User: The target is a DUF4304 domain-containing protein from Agrobacterium, or possibly one domain of it.

Target sequence: MAEPNPLQDIFKSVIVLSAKKVVNRGFVKRGNSLRKRMGDNVAIIEFQKSMSNTSERLLFTVNLAVVYGELQEESYPPIERAGSMSGQLRKRIGMLLPNPHDKWWEITSVTDQDALADEVSCLIADKGAPYLEPYLDINELIALWESDRSPGITAKLCANYLKKLKEARVINQ

Starting minibinder: DEEYVFLVFDFEIGKLEAVVRTDDNTESVSTPEDIEKVLKKYGDESLLEELKNGNATVLAVKVK

The two are predicted to dock like this:
């Protein structure tokens, strides 16, 4: 098809505006993600599209994650190219809304693109990035998991990771 | 570009997703029928067995 896809252009503009709103926090845009690295840990804000999208309808959501180098899995991409699915801490951004739910946004030919970009970028800047930033310190993750909260992973996996982290810290004392 | 397939269960939103990812694109499906289609096309069918057994919440396969 020789015609440009205006829905994809709108989608990309939402990412660009979101990147601008968090650049002063240290997030850097790479593809469809915004990334902030601290040591061996990276906070990721990643846009995810539906595979069912058409030239007339584009659905997307936003994932929040932190990937911890100390917990790196061999089957996952290297941390430099890791996405939100590699994160040991993961949260769908809609769970930060006043009424938490799996929020998806729709882009069509009648979408007010400025209103959409403002809504999504403000949610990212006001809720998403601030949620992630404390967890760049792995001790915040440990504290969360010790409080019996492990969003996005099973209790078994959480216990295994927590045991590994605590044993490493006892040995190195 | 390298391409990965993830099978992801998120307990907070209560959804299972198959996610296909490159450095520049992340796309997903969430119906059981579409997940099976993606896994057959891009991933190892053994991922379906791990899902059924509850052995992981995220599994990754590099497909390119």
């Amino acid at each position: 098809m020789a015609e440009p896809n205006p829905l994809q252009d709108i989608f990309k503009s939402v990412i660009v505006l979101s990147a601008k709103k968090v650049v002063n926090r240290g997030f850097v845009k790479r593809g469809n993600s915004l990334r902030k690295r601290m040591g061996d840990n990276v906070a990721i804000i990643e846009f995810q599209k539906s595979m069912s999208n058409t030239s007339e309808r584009l659905l997307f959501t936003v994932n929040l994650a932190v990937v911890y180098g100390e917990l790196q899995e061999e089957s996952y991409p290297p941390i430099e190219r890791a996405g939100s699915m590699s994160g040991q801490l993961r949260k769908r951004i809609g769970m930060l809304l006043p009424n938490p739910h799996d929020k998806w946004w729709e882009i069509t030919s009648v979408t007010d693109q400025d209103a959409l970009a403002d809504e999504v970028s403000c949610l990212i800047a006001d809720k998403g990035a601030p949620y992630l930033e404390p967890y760049l310190d792995i001790n915040e993750l440990i504290a969360l998991w010790e409080s019996d909260r492990s969003p996005g992973i099973t209790a078994k996996l959480c216990a295994n990771y927590l045991k590994k982290l605590k044993e490493a810290r006892v040995i190195n004392q | 570009d390298e391409e990965y397939v993830f099978l992801v269960f998120d307990f907070e939103i209560g959804k299972l997703e198959a996610v296909v990812r490159t450095d520049d694109n992340t796309e997903s499906v969430s119906t059981p029928e579409d997940i099976e289609k993606v896994l057959k096309k891009y991933g190892d069918e053994s991922l379906l067995e791990e899902l059924k057994n509850g052995n992981a919440t995220v599994l990754a396969v590099k497909v390119k």

What is the site like?

Expert: Binder strand 3 pairs with target K49 and M51, while strand 1 lies against target Y76, P77 and M85. Acidic binder residues meet target R81, K91 and R92, and another patch involves target I153 and T154. All structures and outcomes here are computed, with no binder made or tested.

User: The swaps are all in the binder. How does the first trial, D23I+V29W, fare?

Expert: It is predicted to bind far worse, with no reliable pose. Originally D23 rests against target R81 and V29 against target M51. Tryptophan may be too bulky there, though neither swap is tested alone.

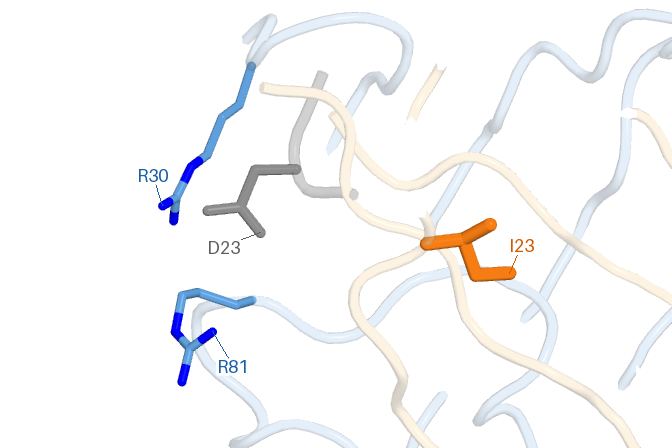
D23I near target R30 and R81, overlaid on the earlier pose, with the old side chain gray, the new orange and target residues blue. Each close-up shows one of several predicted models, with close polar atoms joined by dashes; some don't hold up in repeat predictions, and the text doesn't count them.

User: What about K15R+T26V?

Expert: This is expected to hurt badly, and the placement becomes uncertain. Arginine could preserve K15's salt bridge to target D102. Valine, though similar in shape to T26, lacks the hydroxyl that bonds to target E46, a plausible cost.

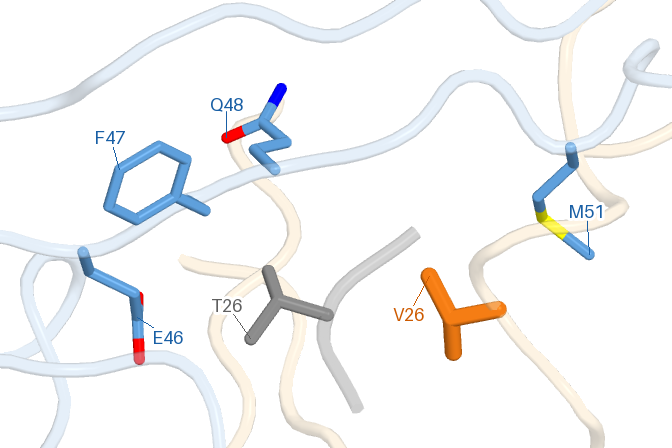
T26V overlaid on the earlier pose, with target E46, Q48 and M51.

User: And E2R+E17A?

Expert: That pair is computed to be highly unfavorable, leaving no dependable pose. E2 pairs with target R81, while E17 pairs with target R92 and hydrogen-bonds to Q48. Neither replacement offers the negative charge those arginines attract.

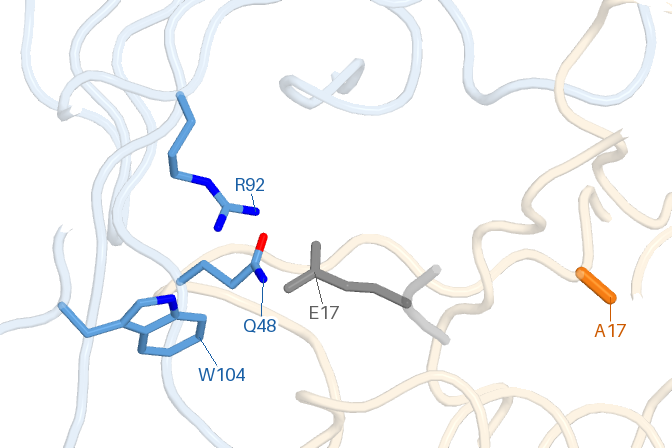
E17A overlaid on the earlier pose, with target Q48, R92 and W104.

User: What does F9R+N55G do?

Expert: It is expected to enhance affinity and becomes the working design. N55 has no stable contact, but G55 makes a backbone hydrogen bond to target T154, perhaps because glycine lets the loop bend more freely. Position 9 only grazes target R90 either way, and binder F11 loses contact with target I153. The credit cannot be split between the swaps.

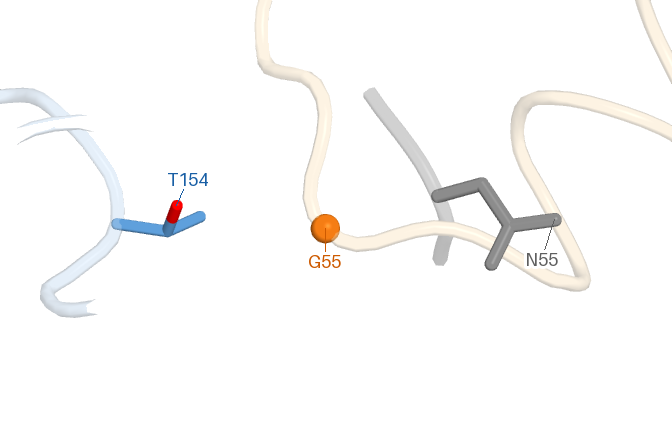
N55G beside target T154.

User: On that background, how does I13V+D23F do?

Expert: Predicted binding is about the same, so neither is kept. The smaller V13 still nestles against target R92, M95 and D102. F23 exchanges the salt bridge D23 now makes with target R81 for packing against R30 and R81.

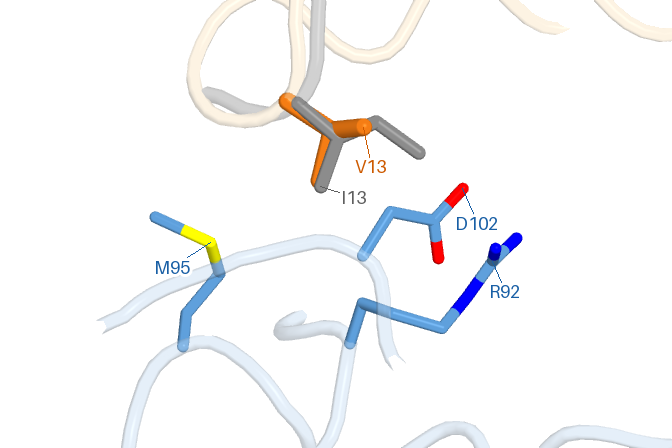
I13V among target R92, M95 and D102.

User: And R9E+F11H?

Expert: It is computed to be neutral and is not adopted. Position 9 skims target R90 with either charge, and H11 gives up F11's contact with target T154. Neither side chain seems to contribute much.

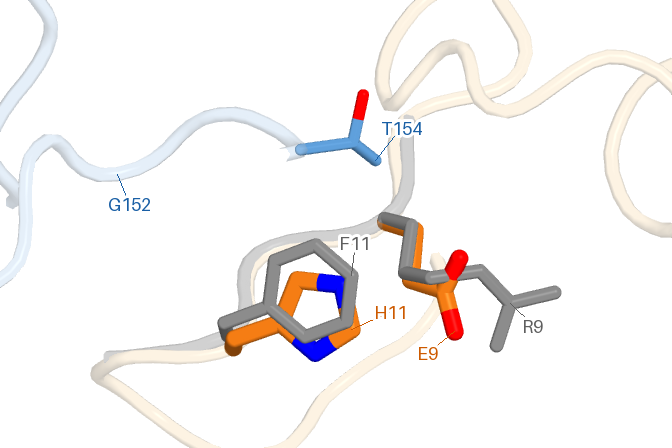
F11H and R9E near target G152 and T154.

User: What happens with E2D+R9F+E12R+N25Q?

Expert: Affinity is expected to fall sharply, and no clear pose emerges. E12 pairs with target K91 and leans on M95, so arginine there may be repelled. The other swaps cloud this reading: they alter light contacts at positions 2 and 9, and N25, which hydrogen-bonds to target K49.

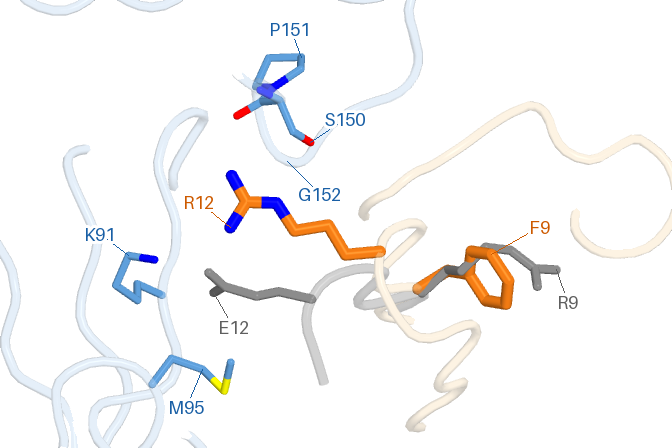
E12R and R9F overlaid on the earlier pose, with target K91, M95 and P151.

User: How about F6K+E17Q+D24N+L59A?

Expert: The variant is predicted to bind much worse and cannot be placed reliably. Lysine brings charge where F6 meets target Y76, P77 and M85, and glutamine cannot form E17's salt bridge. Both look likelier causes than changing D24, which binds through its backbone, or the peripheral L59.

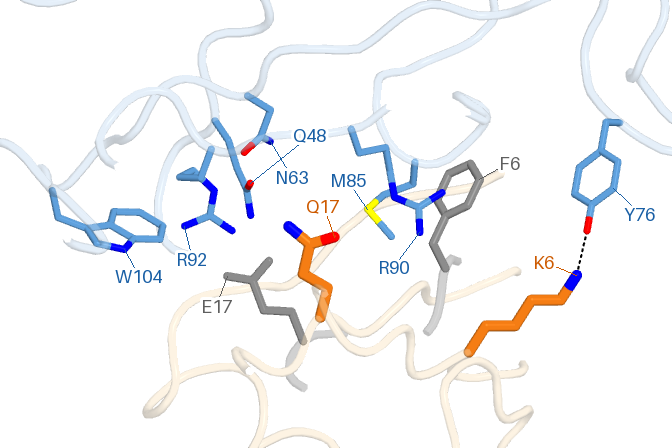
E17Q and F6K with target Q48, Y76, M85 and R92.

User: And F6S+E12A+V19E+R21Y?

Expert: These are computed to be strongly unfavorable, with the pose left in doubt. F6 and V19 both cover target M85, which small polar or charged residues probably suit poorly. The salt bridges from E12 to target K91 and R21 to target E46 also become impossible.

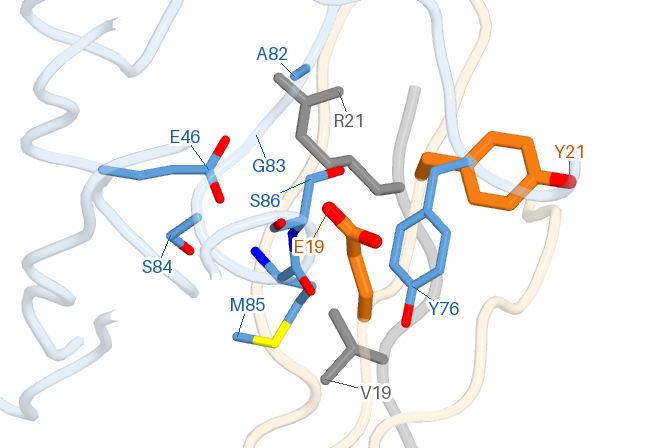
R21Y and V19E overlaid on the earlier pose, with target E46, G83 and M85.

User: What of E2L+R21G+E27Q+L59F?

Expert: A large drop in affinity is predicted. G21 loses R21's contacts with target E46, R81 and G83, and Q27 keeps target M51 but leaves K49. Binder T26 also packs less, so glycine may loosen the neighboring strands. Positions 2 and 59 contribute little contact before or after.

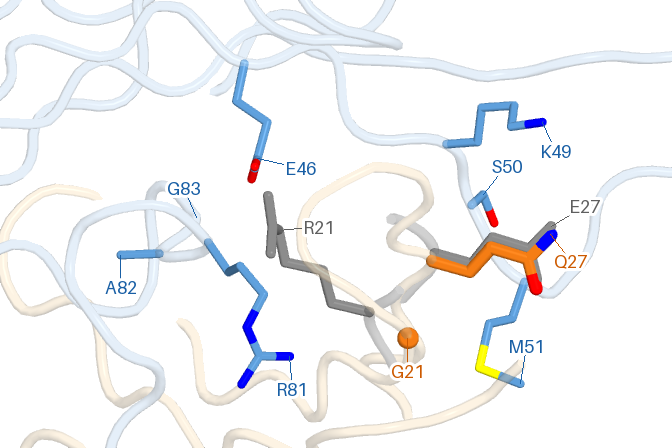
R21G and E27Q with target E46, K49, M51 and R81.

User: How does E17P+V58A fare?

Expert: It is expected to hurt severely, yielding no trustworthy pose. Proline removes E17's charge and tends to disrupt strands, while alanine offers target Y76 less surface than V58.

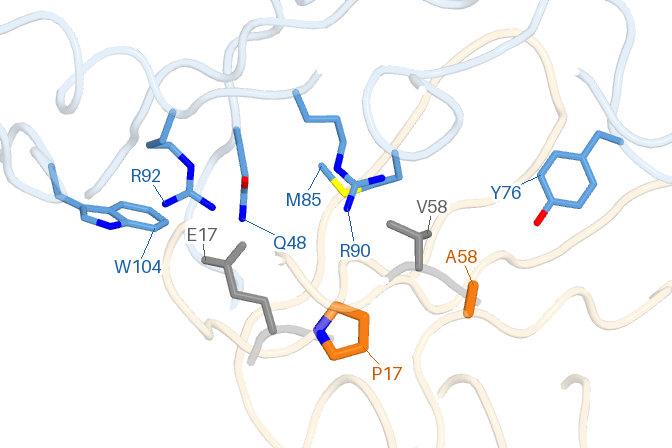
V58A and E17P with target Q48, Y76 and R92.

User: And F6Y+S28Y?

Expert: Binding is predicted to be far worse, with the arrangement unresolved. S28 hydrogen-bonds to target Q48 amid the backbone pairing with K49 and M51, where a ring may not fit. The added hydroxyl at position 6, near target M85, could also matter.

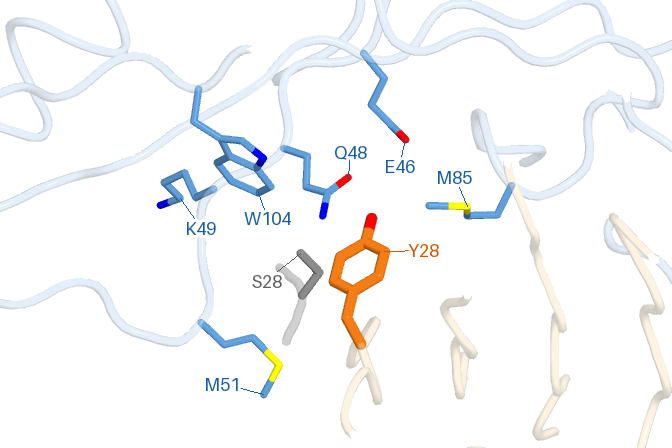
S28Y with target Q48, K49 and M51.

User: What about K15R+E17H?

Expert: The pair is expected to reduce affinity. R15 retains the salt bridge to target D102, though not K15's packing. H17 loses the bond to target Q48 and only brushes R92, which fits the other losses involving E17.

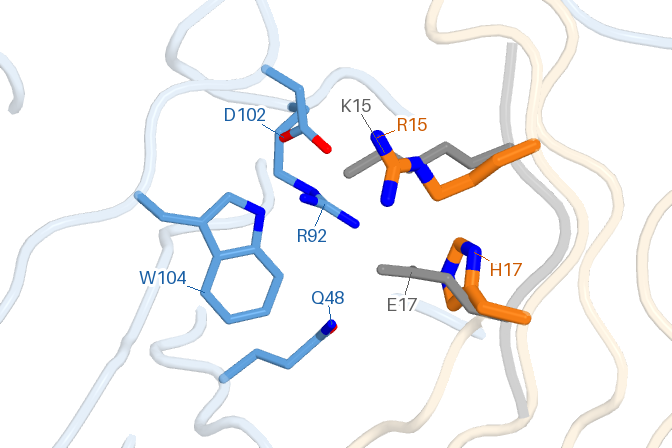
E17H and K15R with target Q48, R92 and D102.

User: And V38Y+T57N?

Expert: This is computed to be unfavorable. Y38 still touches target M51, and N57 keeps target I153 while adding a hydrogen bond to the G152 backbone. The contacts do not explain the loss.

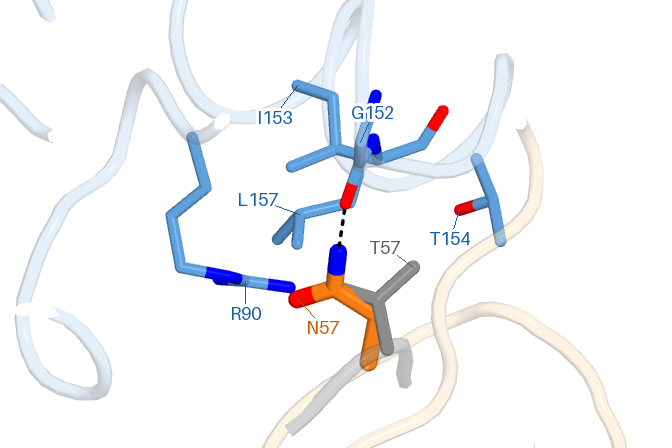
T57N near target G152, I153 and T154.

User: How does G14N+K15V+R21E+D23E do?

Expert: No real change in affinity is expected, and the working design stays. V15 drops the salt bridge to target D102. E21 sits near the like-charged target E46, but pairs with R81 as E23 lets go and bonds to the G83 backbone, possibly compensating. Position 14 stays out of contact.

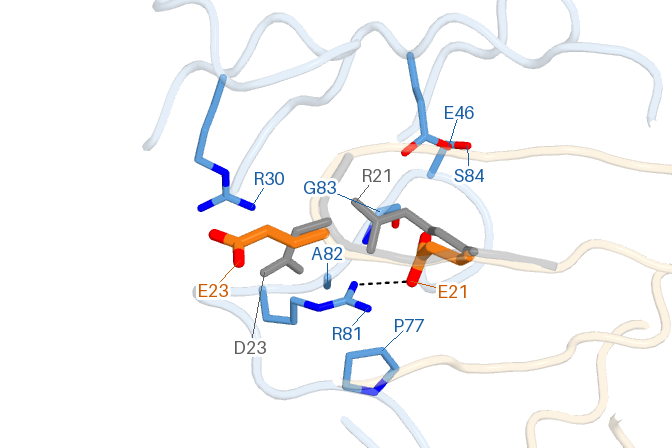
R21E and D23E with target E46, R81 and G83.

User: And E2A+D23R+E27D+A60L?

Expert: It is predicted to bind about equally well, so it is set aside. A2 and R23 leave target R81, but binder E3 pairs with it instead. D27 keeps target M51 without reaching K49, and L60 touches target S75 as well as Y76. These changes may balance.

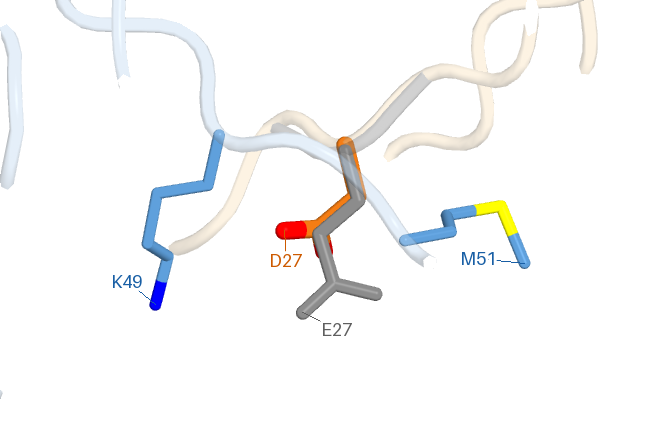
E27D beside target K49 and M51.

User: What does I13E+N25Y do?

Expert: It is expected to hurt a great deal. E13 loses I13's packing on target R92 and, despite bonding to the D102 backbone, puts its charge near that acidic residue, a likely penalty. Y25 also gives up the hydrogen bond to target K49.

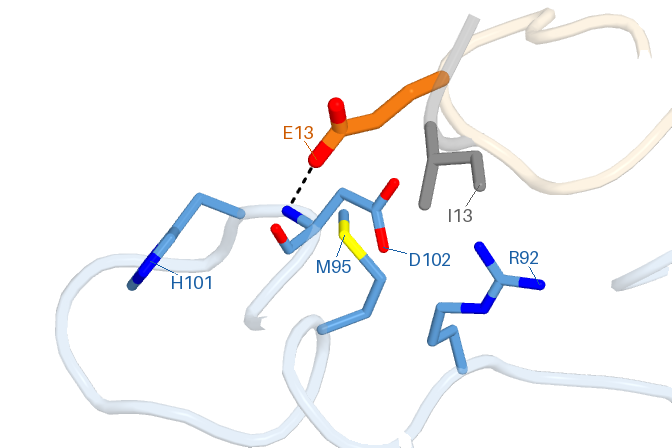
I13E among target R92, M95 and D102.

User: And R21N+T57Y?

Expert: The computed effect is neutral, so neither carries forward. N21 merely grazes R21's partners, including target E46. Y57 extends from target I153 to T154 and L157 and bonds to the G152 backbone, which may offset that loss.

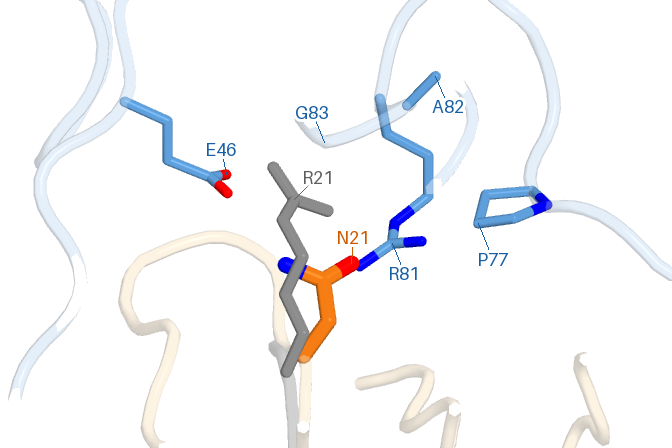
R21N near target E46, R81 and G83.

User: How about E3M+F11L+N25S+D44A?

Expert: This is predicted to bind better and becomes the working design. L11 packs against target I153 where F11 touches T154, perhaps a better hydrophobic match. S25 loses the bond to target K49, but binder E27 forms a salt bridge there, and binder D1 gains one with target R81. Positions 3 and 44 have no lasting contacts, and no single swap can be credited.

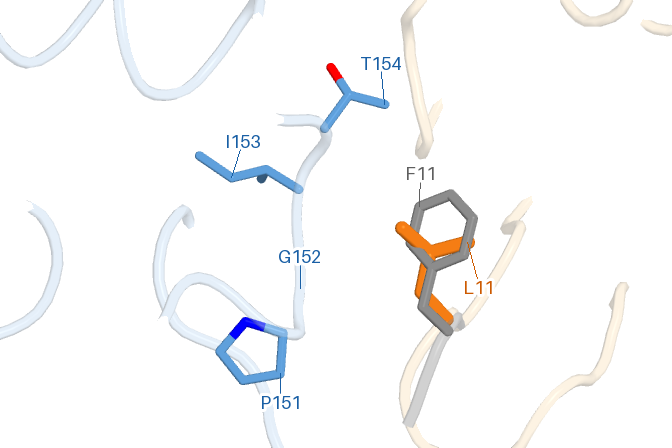
F11L near target I153 and T154.

User: Which design is best overall?

Expert: The one carrying E3M+F9R+F11L+N25S+D44A+N55G. It is predicted to bind far better than the start, with a confidently modelled interface.

Final sequence: DEMYVFLVRDLEIGKLEAVVRTDDSTESVSTPEDIEKVLKKYGAESLLEELKNGGATVLAVKVK

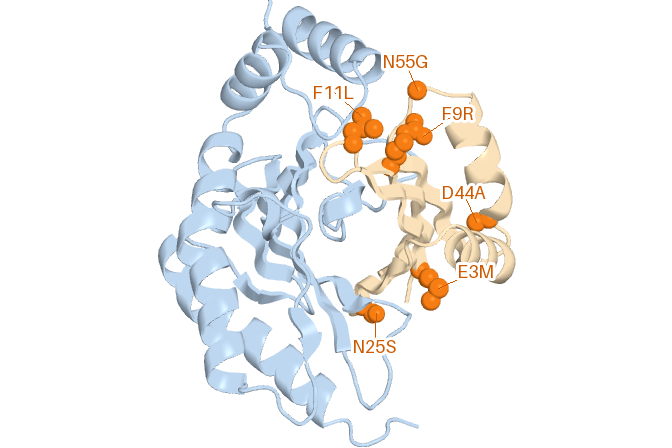
The final complex, target pale blue and binder pale orange, with changed side chains as orange spheres.

User: What does this target want from a binder?

Expert: Every trial combines swaps, so preferences at single positions are inferences. The predictions favor strand pairing with target K49 and M51, using small hydroxyl residues at binder 26 and 28 to meet target E46 and Q48. They favor acids at binder 12 and 17, facing target K91 and R92. Hydrophobic residues suit binder 6 and 19 over target M85, 13 against target M95, and 58 against target Y76. Glycine at binder 55 and leucine at 11 accompany the predicted gains near target I153 and T154.

Binder 15, 21 and 23 can give up their original salt bridges in some combinations. The predictions argue against bulky rings at 28, 29 or 38, charge at 6, 13 or 19, glycine at 21, and removing the acid at 12 or 17.